Variants of a minibinder against the KCTD7 BTB domain

The target is the BTB domain of human BTB/POZ domain-containing protein KCTD7.

Target sequence: EVVPLNIGGAHFTTRLSTLRCYEDTMLAAMFSGRHYIPTDSEGRYFIDRDGTHFGDVLNFLRSGDLPPRERVRAVYKEAQYYAIGPLLEQLENMQPLKG

Starting minibinder sequence: QDLFPKNASKAEREKIAAEYLKRVDRLVKKAPDDGAVINYRFRAEALIAKAEKDKLRKGQQERLQEVLKELERAVKRQQ

Computed backbone of the complex, before any changes:
Amino acid sequence: EVVPLNIGGAHFTTRLSTLRCYEDTMLAAMFSGRHYIPTDSEGRYFIDRDGTHFGDVLNFLRSGDLPPRERVRAVYKEAQYYAIGPLLEQLENMQPLKG
Amino acid sequence: QDLFPKNASKAEREKIAAEYLKRVDRLVKKAPDDGAVINYRFRAEALIAKAEKDKLRKGQQERLQEVLKELERAVKRQQ
């Protein structure tokens, strides 16, 4: 199933399975089928967050890919928001977060 | 004070999680179509699920507290 997303005005399209691949995340809860999800005027599921780095989050969910060093802090902030534990763990082992 | 005590048993965590989920559900029902309320619901559910499994990471106990407060505020703004 293909899911159209609007993250603060940035548009993404991905599979439902990508959004649900980790069960204890905000995305898994949101796309569980248990709840109404608000949409924008075009029918895209809306999340009121800065979407600039959401592509990096999706790439991690898709294939485990990590962002380059210069985006690590920004992606970490979003991973905290979406409660994506595996991504947080990987980023904590990268500069600049590792120390 | 931690929402889930550090030394809570599995059974205690399940009870606490159920109580928080009931509270979240009651709040959401007061403004079920408000976008902010719905968003905070999803965040709260994820953090409560992690807490039940004793999987909260550093700082997430405080984040759960914040999310629950923001949910209450969002509901009050709709009344």

All structures and binding effects described here are computed predictions rather than measurements.

1. The first mutant applies p.Gly35Glu and p.Ile38Val to helix 2 of the starting binder, the initial reference. Gly35 has no lasting partner, while Ile38 rests on target Tyr36 and Pro38. The mutant is predicted to bind about as well, and the reference stays. Glu35 reaches target Pro38 and Phe46, and the shorter Val38 keeps only Pro38, so gain and loss may cancel.

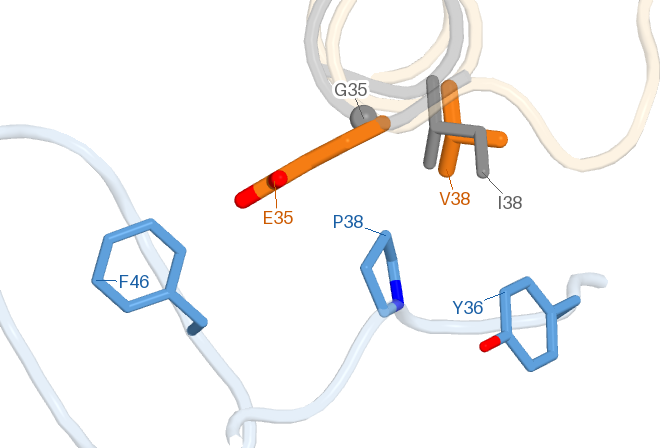
Mutations p.Ile38Val and p.Gly35Glu beside target Tyr36, Pro38 and Phe46, with old side chains gray, new ones orange and target residues blue. Throughout, dashed lines are the polar contacts of just the one model drawn; the text goes by what most predictions agree on, which may be fewer bonds.

2. Mutations p.Ile38Ala and p.Lys53Gly shorten two helix 2 residues: Ile38, against target Tyr36 and Pro38, and Lys53, which forms salt bridges with target Glu23 and Asp24. Predicted binding is worse than for the reference. The mutant cannot be placed reliably on the target; removing nonpolar surface, losing a complementary charge or loosening the helix with glycine could each contribute.

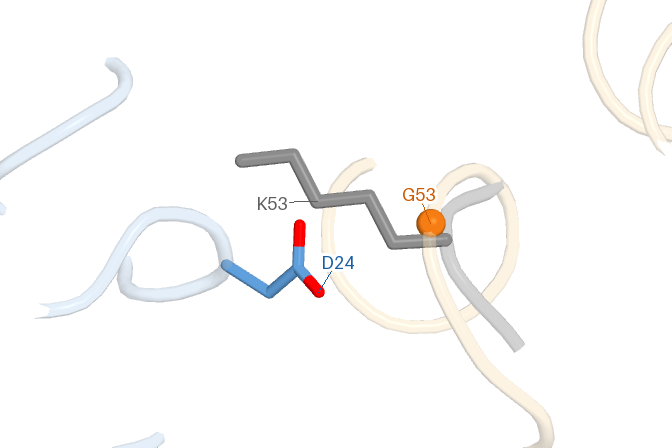
Mutation p.Lys53Gly near target Asp24, with the old binder superposed on the new pose.

3. This mutant pairs p.Ala49Asn in helix 2 with p.Arg57Lys in the following loop. Ala49 grazes target Asp24, whereas Arg57 lies along target Leu88 and Glu89 and forms a salt bridge with Glu92. The pair is predicted to bind worse, with no dependable placement. Since lysine keeps the charge, arginine's reach may matter, or asparagine may suit the helix poorly.

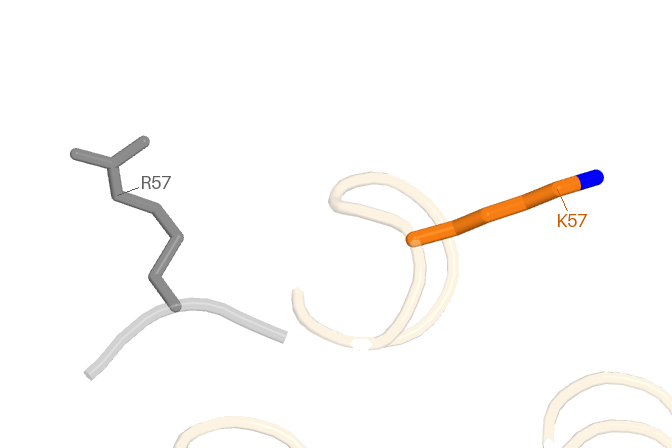
Mutation p.Arg57Lys, with the old binder overlaid on the new pose and no target residue near enough to draw.

4. In mid-helix 2, p.Phe42Asn replaces a ring lying against target Met26, Met30 and His35, and p.Arg43Met replaces a side chain touching target Met26 and Tyr81. Worse binding is predicted. The new contacts are uncertain, but a small polar amide seems a poor substitute for phenylalanine beside two methionines. The effect of Met43 cannot be separated.

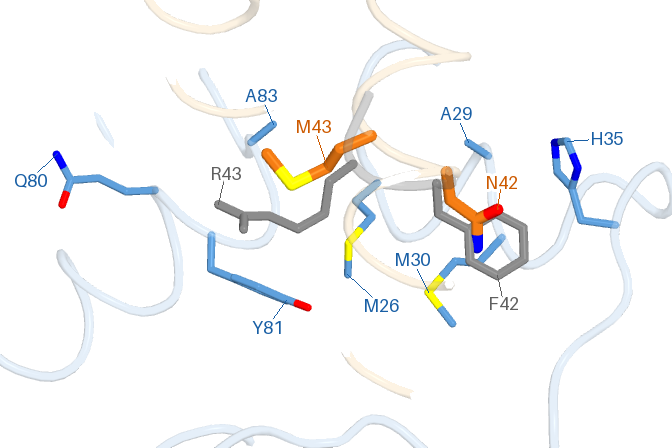
Mutations p.Phe42Asn and p.Arg43Met among target residues including Met26, Met30, His35 and Tyr81.

5. Tyrosine enters twice, through p.Lys53Tyr and p.Arg63Tyr. Binder Lys53 pairs with target Glu23 and Asp24, and Arg63, in helix 3, just brushes target Gln80. This mutant is predicted to bind worse than the reference, and its position on the target is unresolved. A neutral ring cannot replace lysine's salt bridges, which is a plausible cause, although Tyr63 may also contribute.

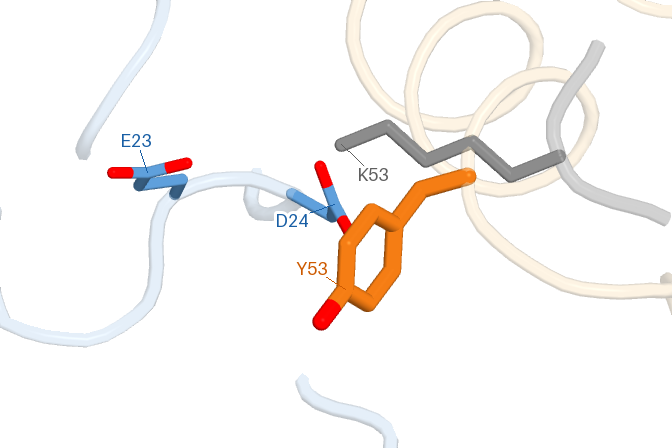
Mutation p.Lys53Tyr next to target Glu23 and Asp24.

6. Helix 2 receives p.Asn39Ser, p.Arg41Ser and p.Arg43Tyr. Asn39 hydrogen-bonds to target Tyr81 and Arg41 to target His35, while Arg43 leans on target Met26 and Tyr81. The prediction is for worse binding, without a trustworthy bound structure. The serines may be too short to reach those partners, or the rigid tyrosine may fit badly.

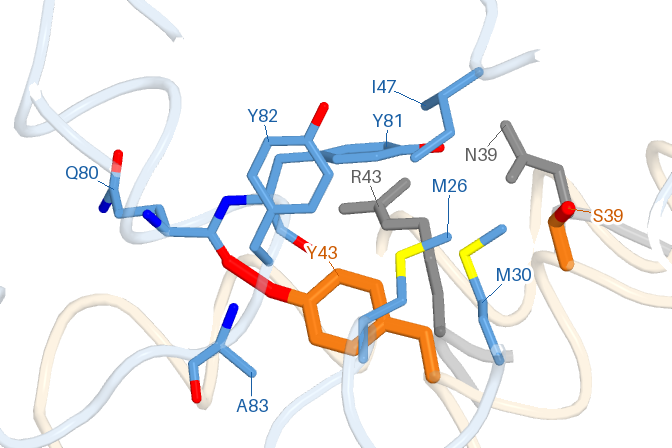
Mutations p.Arg43Tyr and p.Asn39Ser with target residues including Met26, Met30, Ile47 and Tyr81.

7. Mutations p.Ala46Val and p.Arg57Trp alter the helix 2 alanine facing target Thr25 and the loop arginine spanning target Leu88, Glu89 and Glu92. The result is predicted to bind worse, leaving the starting design as the reference. No reliable contacts emerge. Branched valine might crowd Thr25, and tryptophan offers Glu92 no positive charge.

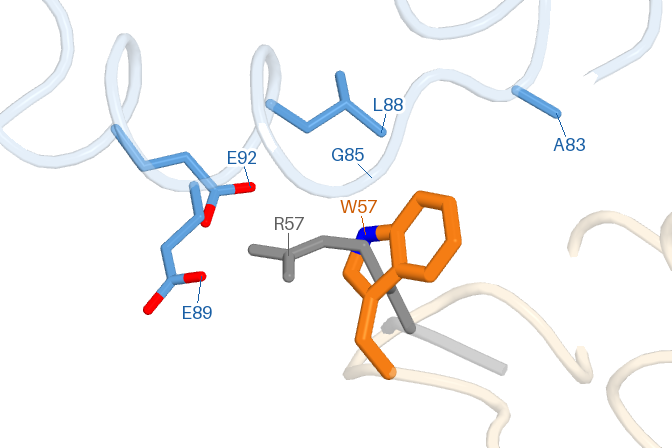
Mutation p.Arg57Trp beside target Ala83, Gly85, Leu88, Glu89 and Glu92.

8. This mutant combines p.Asp33Tyr, p.Ile38Val and p.Lys50Gln. Binder loop residue Asp33 has no stable partner, Ile38 touches target Tyr36 and Pro38, and Lys50, in helix 2, lies against target Asp24 and Ala83 and hydrogen-bonds to their backbones. It is predicted to bind far better and becomes the reference. Gln50 keeps both backbone bonds without the packing, Val38 retains only Pro38, and Tyr33 makes no lasting contact. Elsewhere, binder Arg43 bonds to the backbone of target Tyr81, binder Glu45 and Leu47 reach target Ala29 and Ala83 respectively, and binder Arg41 leaves target His35. A neutral amide may satisfy the backbone groups without the cost of burying a charge, though none of these mutations is tested alone.

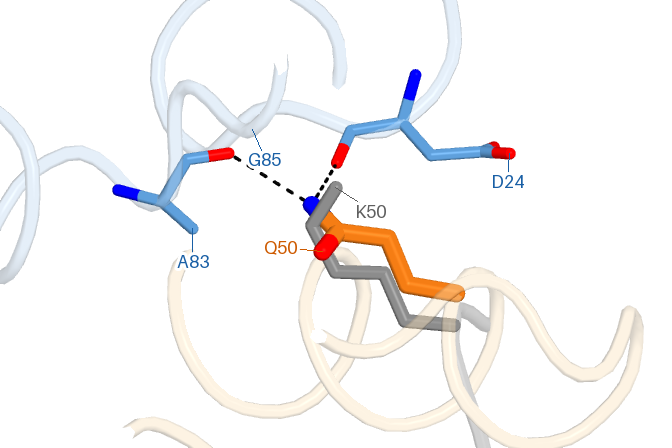
Mutation p.Lys50Gln with target Asp24, Ala83 and Gly85.

9. Both p.Arg63Ile and p.Glu70Lys fall in helix 3, where Arg63 now touches and hydrogen-bonds to target Gln80, and Glu70 has no persistent contact. Predicted binding is far worse than for the reference, and the bound arrangement is uncertain. Losing the Gln80 bond may matter in this background, but the charge reversal could equally act indirectly, through helix stability or overall charge.

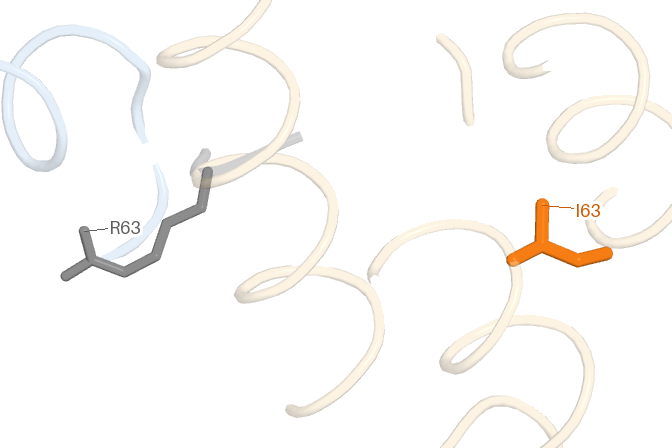
Mutation p.Arg63Ile, with the old binder superposed on the new pose and no target residue within drawing range.

10. Mutations p.Asn39Ile and p.Arg43Val place branched nonpolar side chains in helix 2. Both old residues touch target Met26, and Arg43 also lies against target Tyr81 and bonds to its backbone. The mutant is predicted to bind better and is carried forward as the reference. Ile39 and Val43 both meet Met26, but Val43 misses Tyr81. Binder Val38 and Arg41 pick up target Tyr36 and His35 respectively, while the packing on target Ala29 and Ala83 and a bond from binder Arg63 to target Gln80 lapse. More hydrophobic cover for Met26 probably helps, although the two mutations need not both be beneficial.

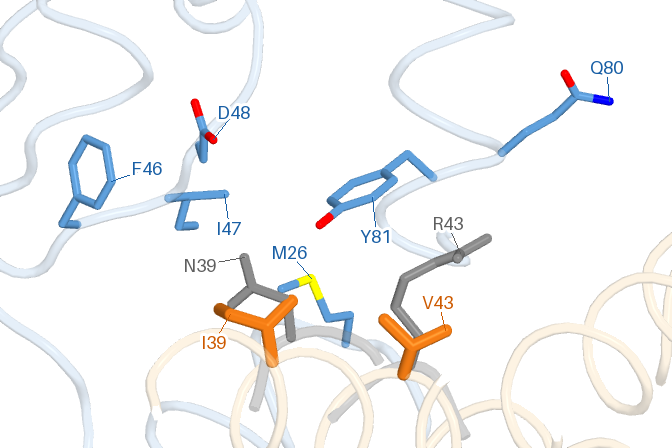
Mutations p.Asn39Ile and p.Arg43Val among target residues including Met26, Phe46, Ile47 and Tyr81.

11. Next come p.Pro32Tyr, at a loop proline that skims target Tyr36, and p.Ala49Leu, at an alanine now resting on target Asp24. The prediction is that this mutant probably binds worse, so the reference stands. Leu49 still meets Asp24, but Tyr32 finds no steady partner, and binder Tyr33 and Val38 both lose their contact with Tyr36. Proline may help hold the loop in shape, and a larger hydrocarbon presumably offers an aspartate little.

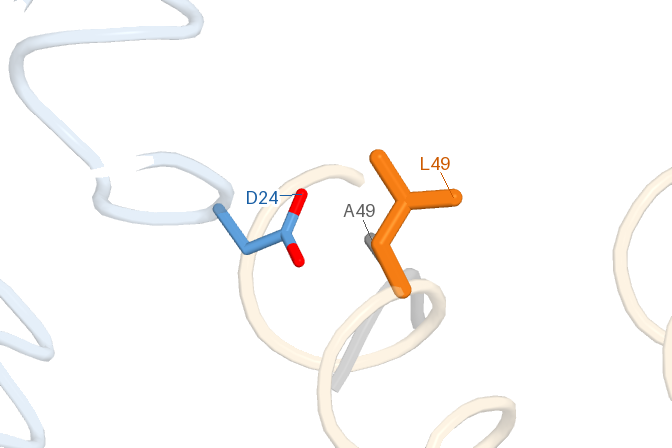
Mutation p.Ala49Leu beside target Asp24.

12. Adjacent helix 2 positions change with p.Glu45Tyr and p.Ala46Tyr. Glu45 forms a salt bridge with target Arg34 and a hydrogen bond with target His35, and Ala46 sits against target Thr25. Far worse binding is predicted, with no credible placement. Likely causes are loss of the charge pair, a ring too bulky for alanine's space, or both.

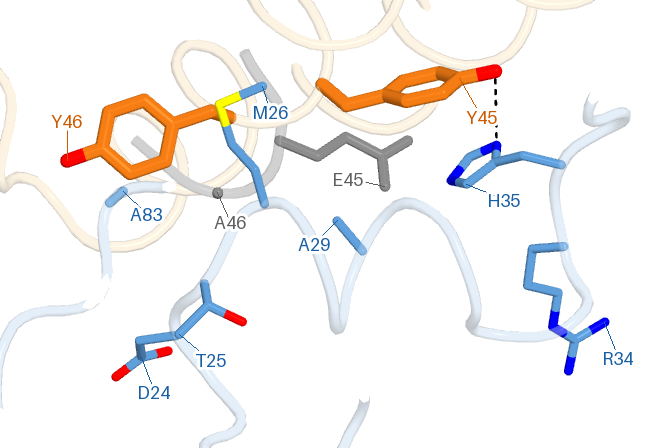
Mutations p.Glu45Tyr and p.Ala46Tyr with target residues including Thr25, Ala29, Arg34 and His35.

13. This mutant carries p.Tyr33Ser and p.Gln60His. In the reference, Tyr33 lies against target Tyr36, and Gln60, in helix 3, hydrogen-bonds to the backbone of target Gln80. It is predicted to bind far worse. Ser33 scarcely reaches Tyr36, His60 holds no contact, and binder Arg63 loses its bonds to the backbones of target Gln80 and Tyr81. Loosening both ends of the interface seems to outweigh gains that include a salt bridge between binder Lys55 and target Asp24.

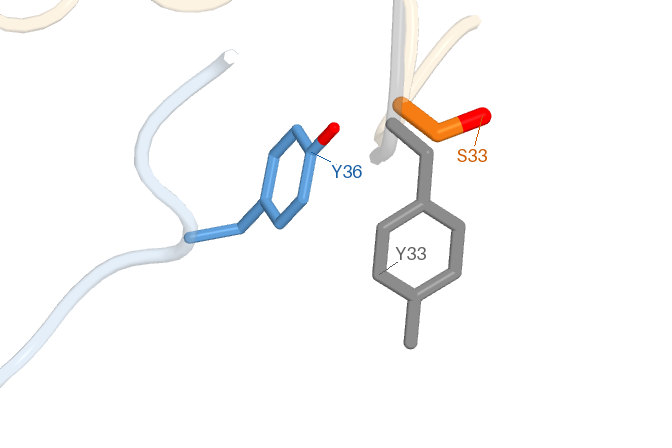
Mutation p.Tyr33Ser near target Tyr36.

14. Mutation p.Val43Arg restores arginine where valine touches only target Met26, and p.Arg73Glu reverses a helix 3 charge with no steady target partner. Predicted to bind better, this mutant becomes the reference. Arg43 keeps Met26 and recovers its packing and backbone bond with target Tyr81. Binder Ile39 extends to target Met30 and Pro38, and binder Leu47 returns to target Ala83, although binder Arg63 gives up its backbone bonds. Arginine's long stem and polar tip plausibly suit this site, suggesting that Ile39 drove the gain in mutant 10. Glu73 stays off the interface, but an indirect contribution is possible.

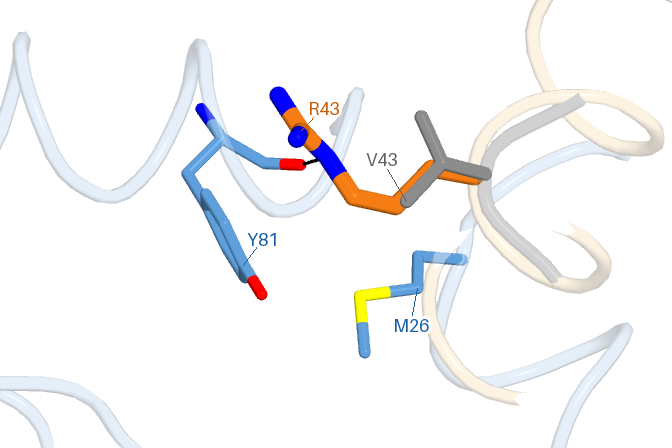
Mutation p.Val43Arg with target Met26 and Tyr81.

15. Mutations p.Tyr33Lys, p.Phe42Tyr and p.Arg63Ile are made together. Tyr33 touches target Tyr36, Phe42 lies on target Ala29, Met30 and His35, and Arg63 touches and hydrogen-bonds to target Gln80. Predicted binding is essentially unchanged, and the reference is kept. Lys33 still meets Tyr36, Tyr42 preserves the ring contacts and adds a bond to the Tyr36 backbone, and Ile63 touches Gln80 without bonding. Some packing on target Pro38, Asp24 and Leu88 is lost elsewhere, so the effects may offset one another. Tolerance of Ile63 here casts suspicion on Lys70 in mutant 9, though the backgrounds differ.

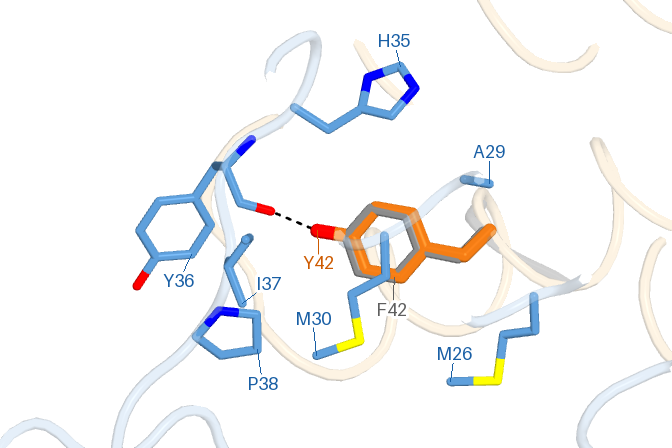
Mutation p.Phe42Tyr among target residues including Ala29, Met30, His35 and Tyr36.

16. Here p.Gly35Glu accompanies p.Gln78Ala. Gly35 lightly touches target Pro38, and Gln78, at the end of helix 3, has no stable contact. The mutant is predicted to bind far worse and is set aside. Glu35 settles on Pro38, while binder Val38 loses target Tyr36 and Pro38 and binder Ile39 loses target Met30, despite new contacts at target Asp24 and Gly85. Glutamate may displace its neighbors in this background. It was tolerated in mutant 1, however, and an indirect effect of Ala78 cannot be excluded.

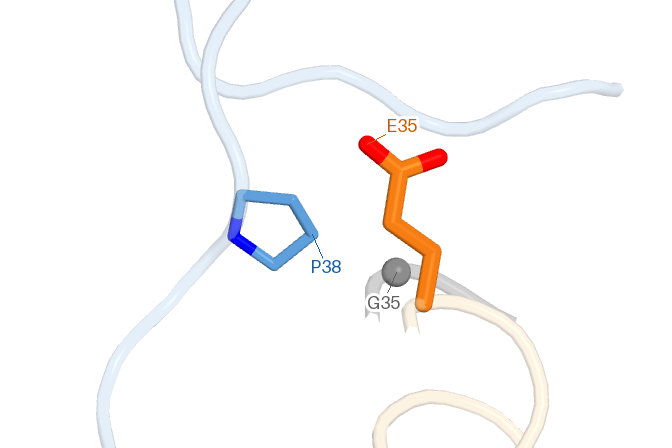
Mutation p.Gly35Glu beside target Pro38.

Mutant 14 ranks highest overall and is predicted to bind far better than the starting design. It carries p.Asp33Tyr, p.Ile38Val, p.Asn39Ile, p.Lys50Gln and p.Arg73Glu.

Final sequence: QDLFPKNASKAEREKIAAEYLKRVDRLVKKAPYDGAVVIYRFRAEALIAQAEKDKLRKGQQERLQEVLKELEEAVKRQQ

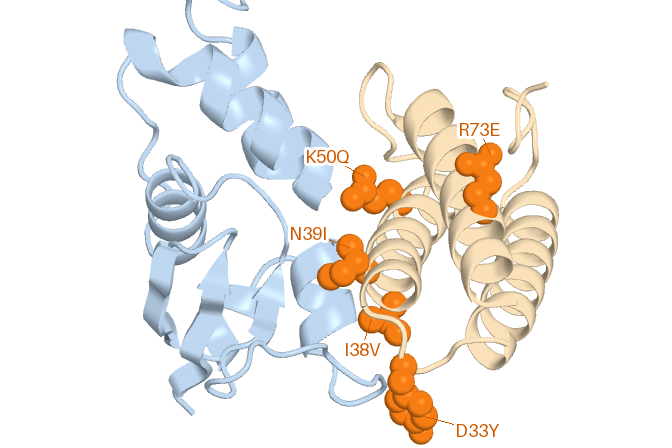
The whole final complex, with the target pale blue, the binder pale orange and side chains that differ from the start as orange spheres.

For this target, the predictions favor an interface carried by binder helix 2, with a hydrophobic center. Nonpolar Val38 and Ile39 and an aromatic ring at position 42 together cover target Met26, Ala29, Met30, His35, Tyr36 and Pro38, while a small residue at binder position 46 fits against target Thr25. Around this center they favor matched polar groups: Arg41 for target His35, Arg43 for target Tyr81, acidic Glu45 for target Arg34, neutral Gln50 for the backbones of target Asp24 and Ala83, and basic Lys53 for target Glu23 and Asp24. At the edges, they favor a side chain at binder position 33 long enough to reach target Tyr36, Arg57 against target Glu92, and Gln60 beside target Leu88.

The predictions disfavor removing those complementary charges, replacing the ring at binder position 42 with a small polar group, or enlarging Ala46, and they suggest caution with glutamate at 35 and lysine at 70. Because every mutant combines mutations, each preference for a single position remains an inference.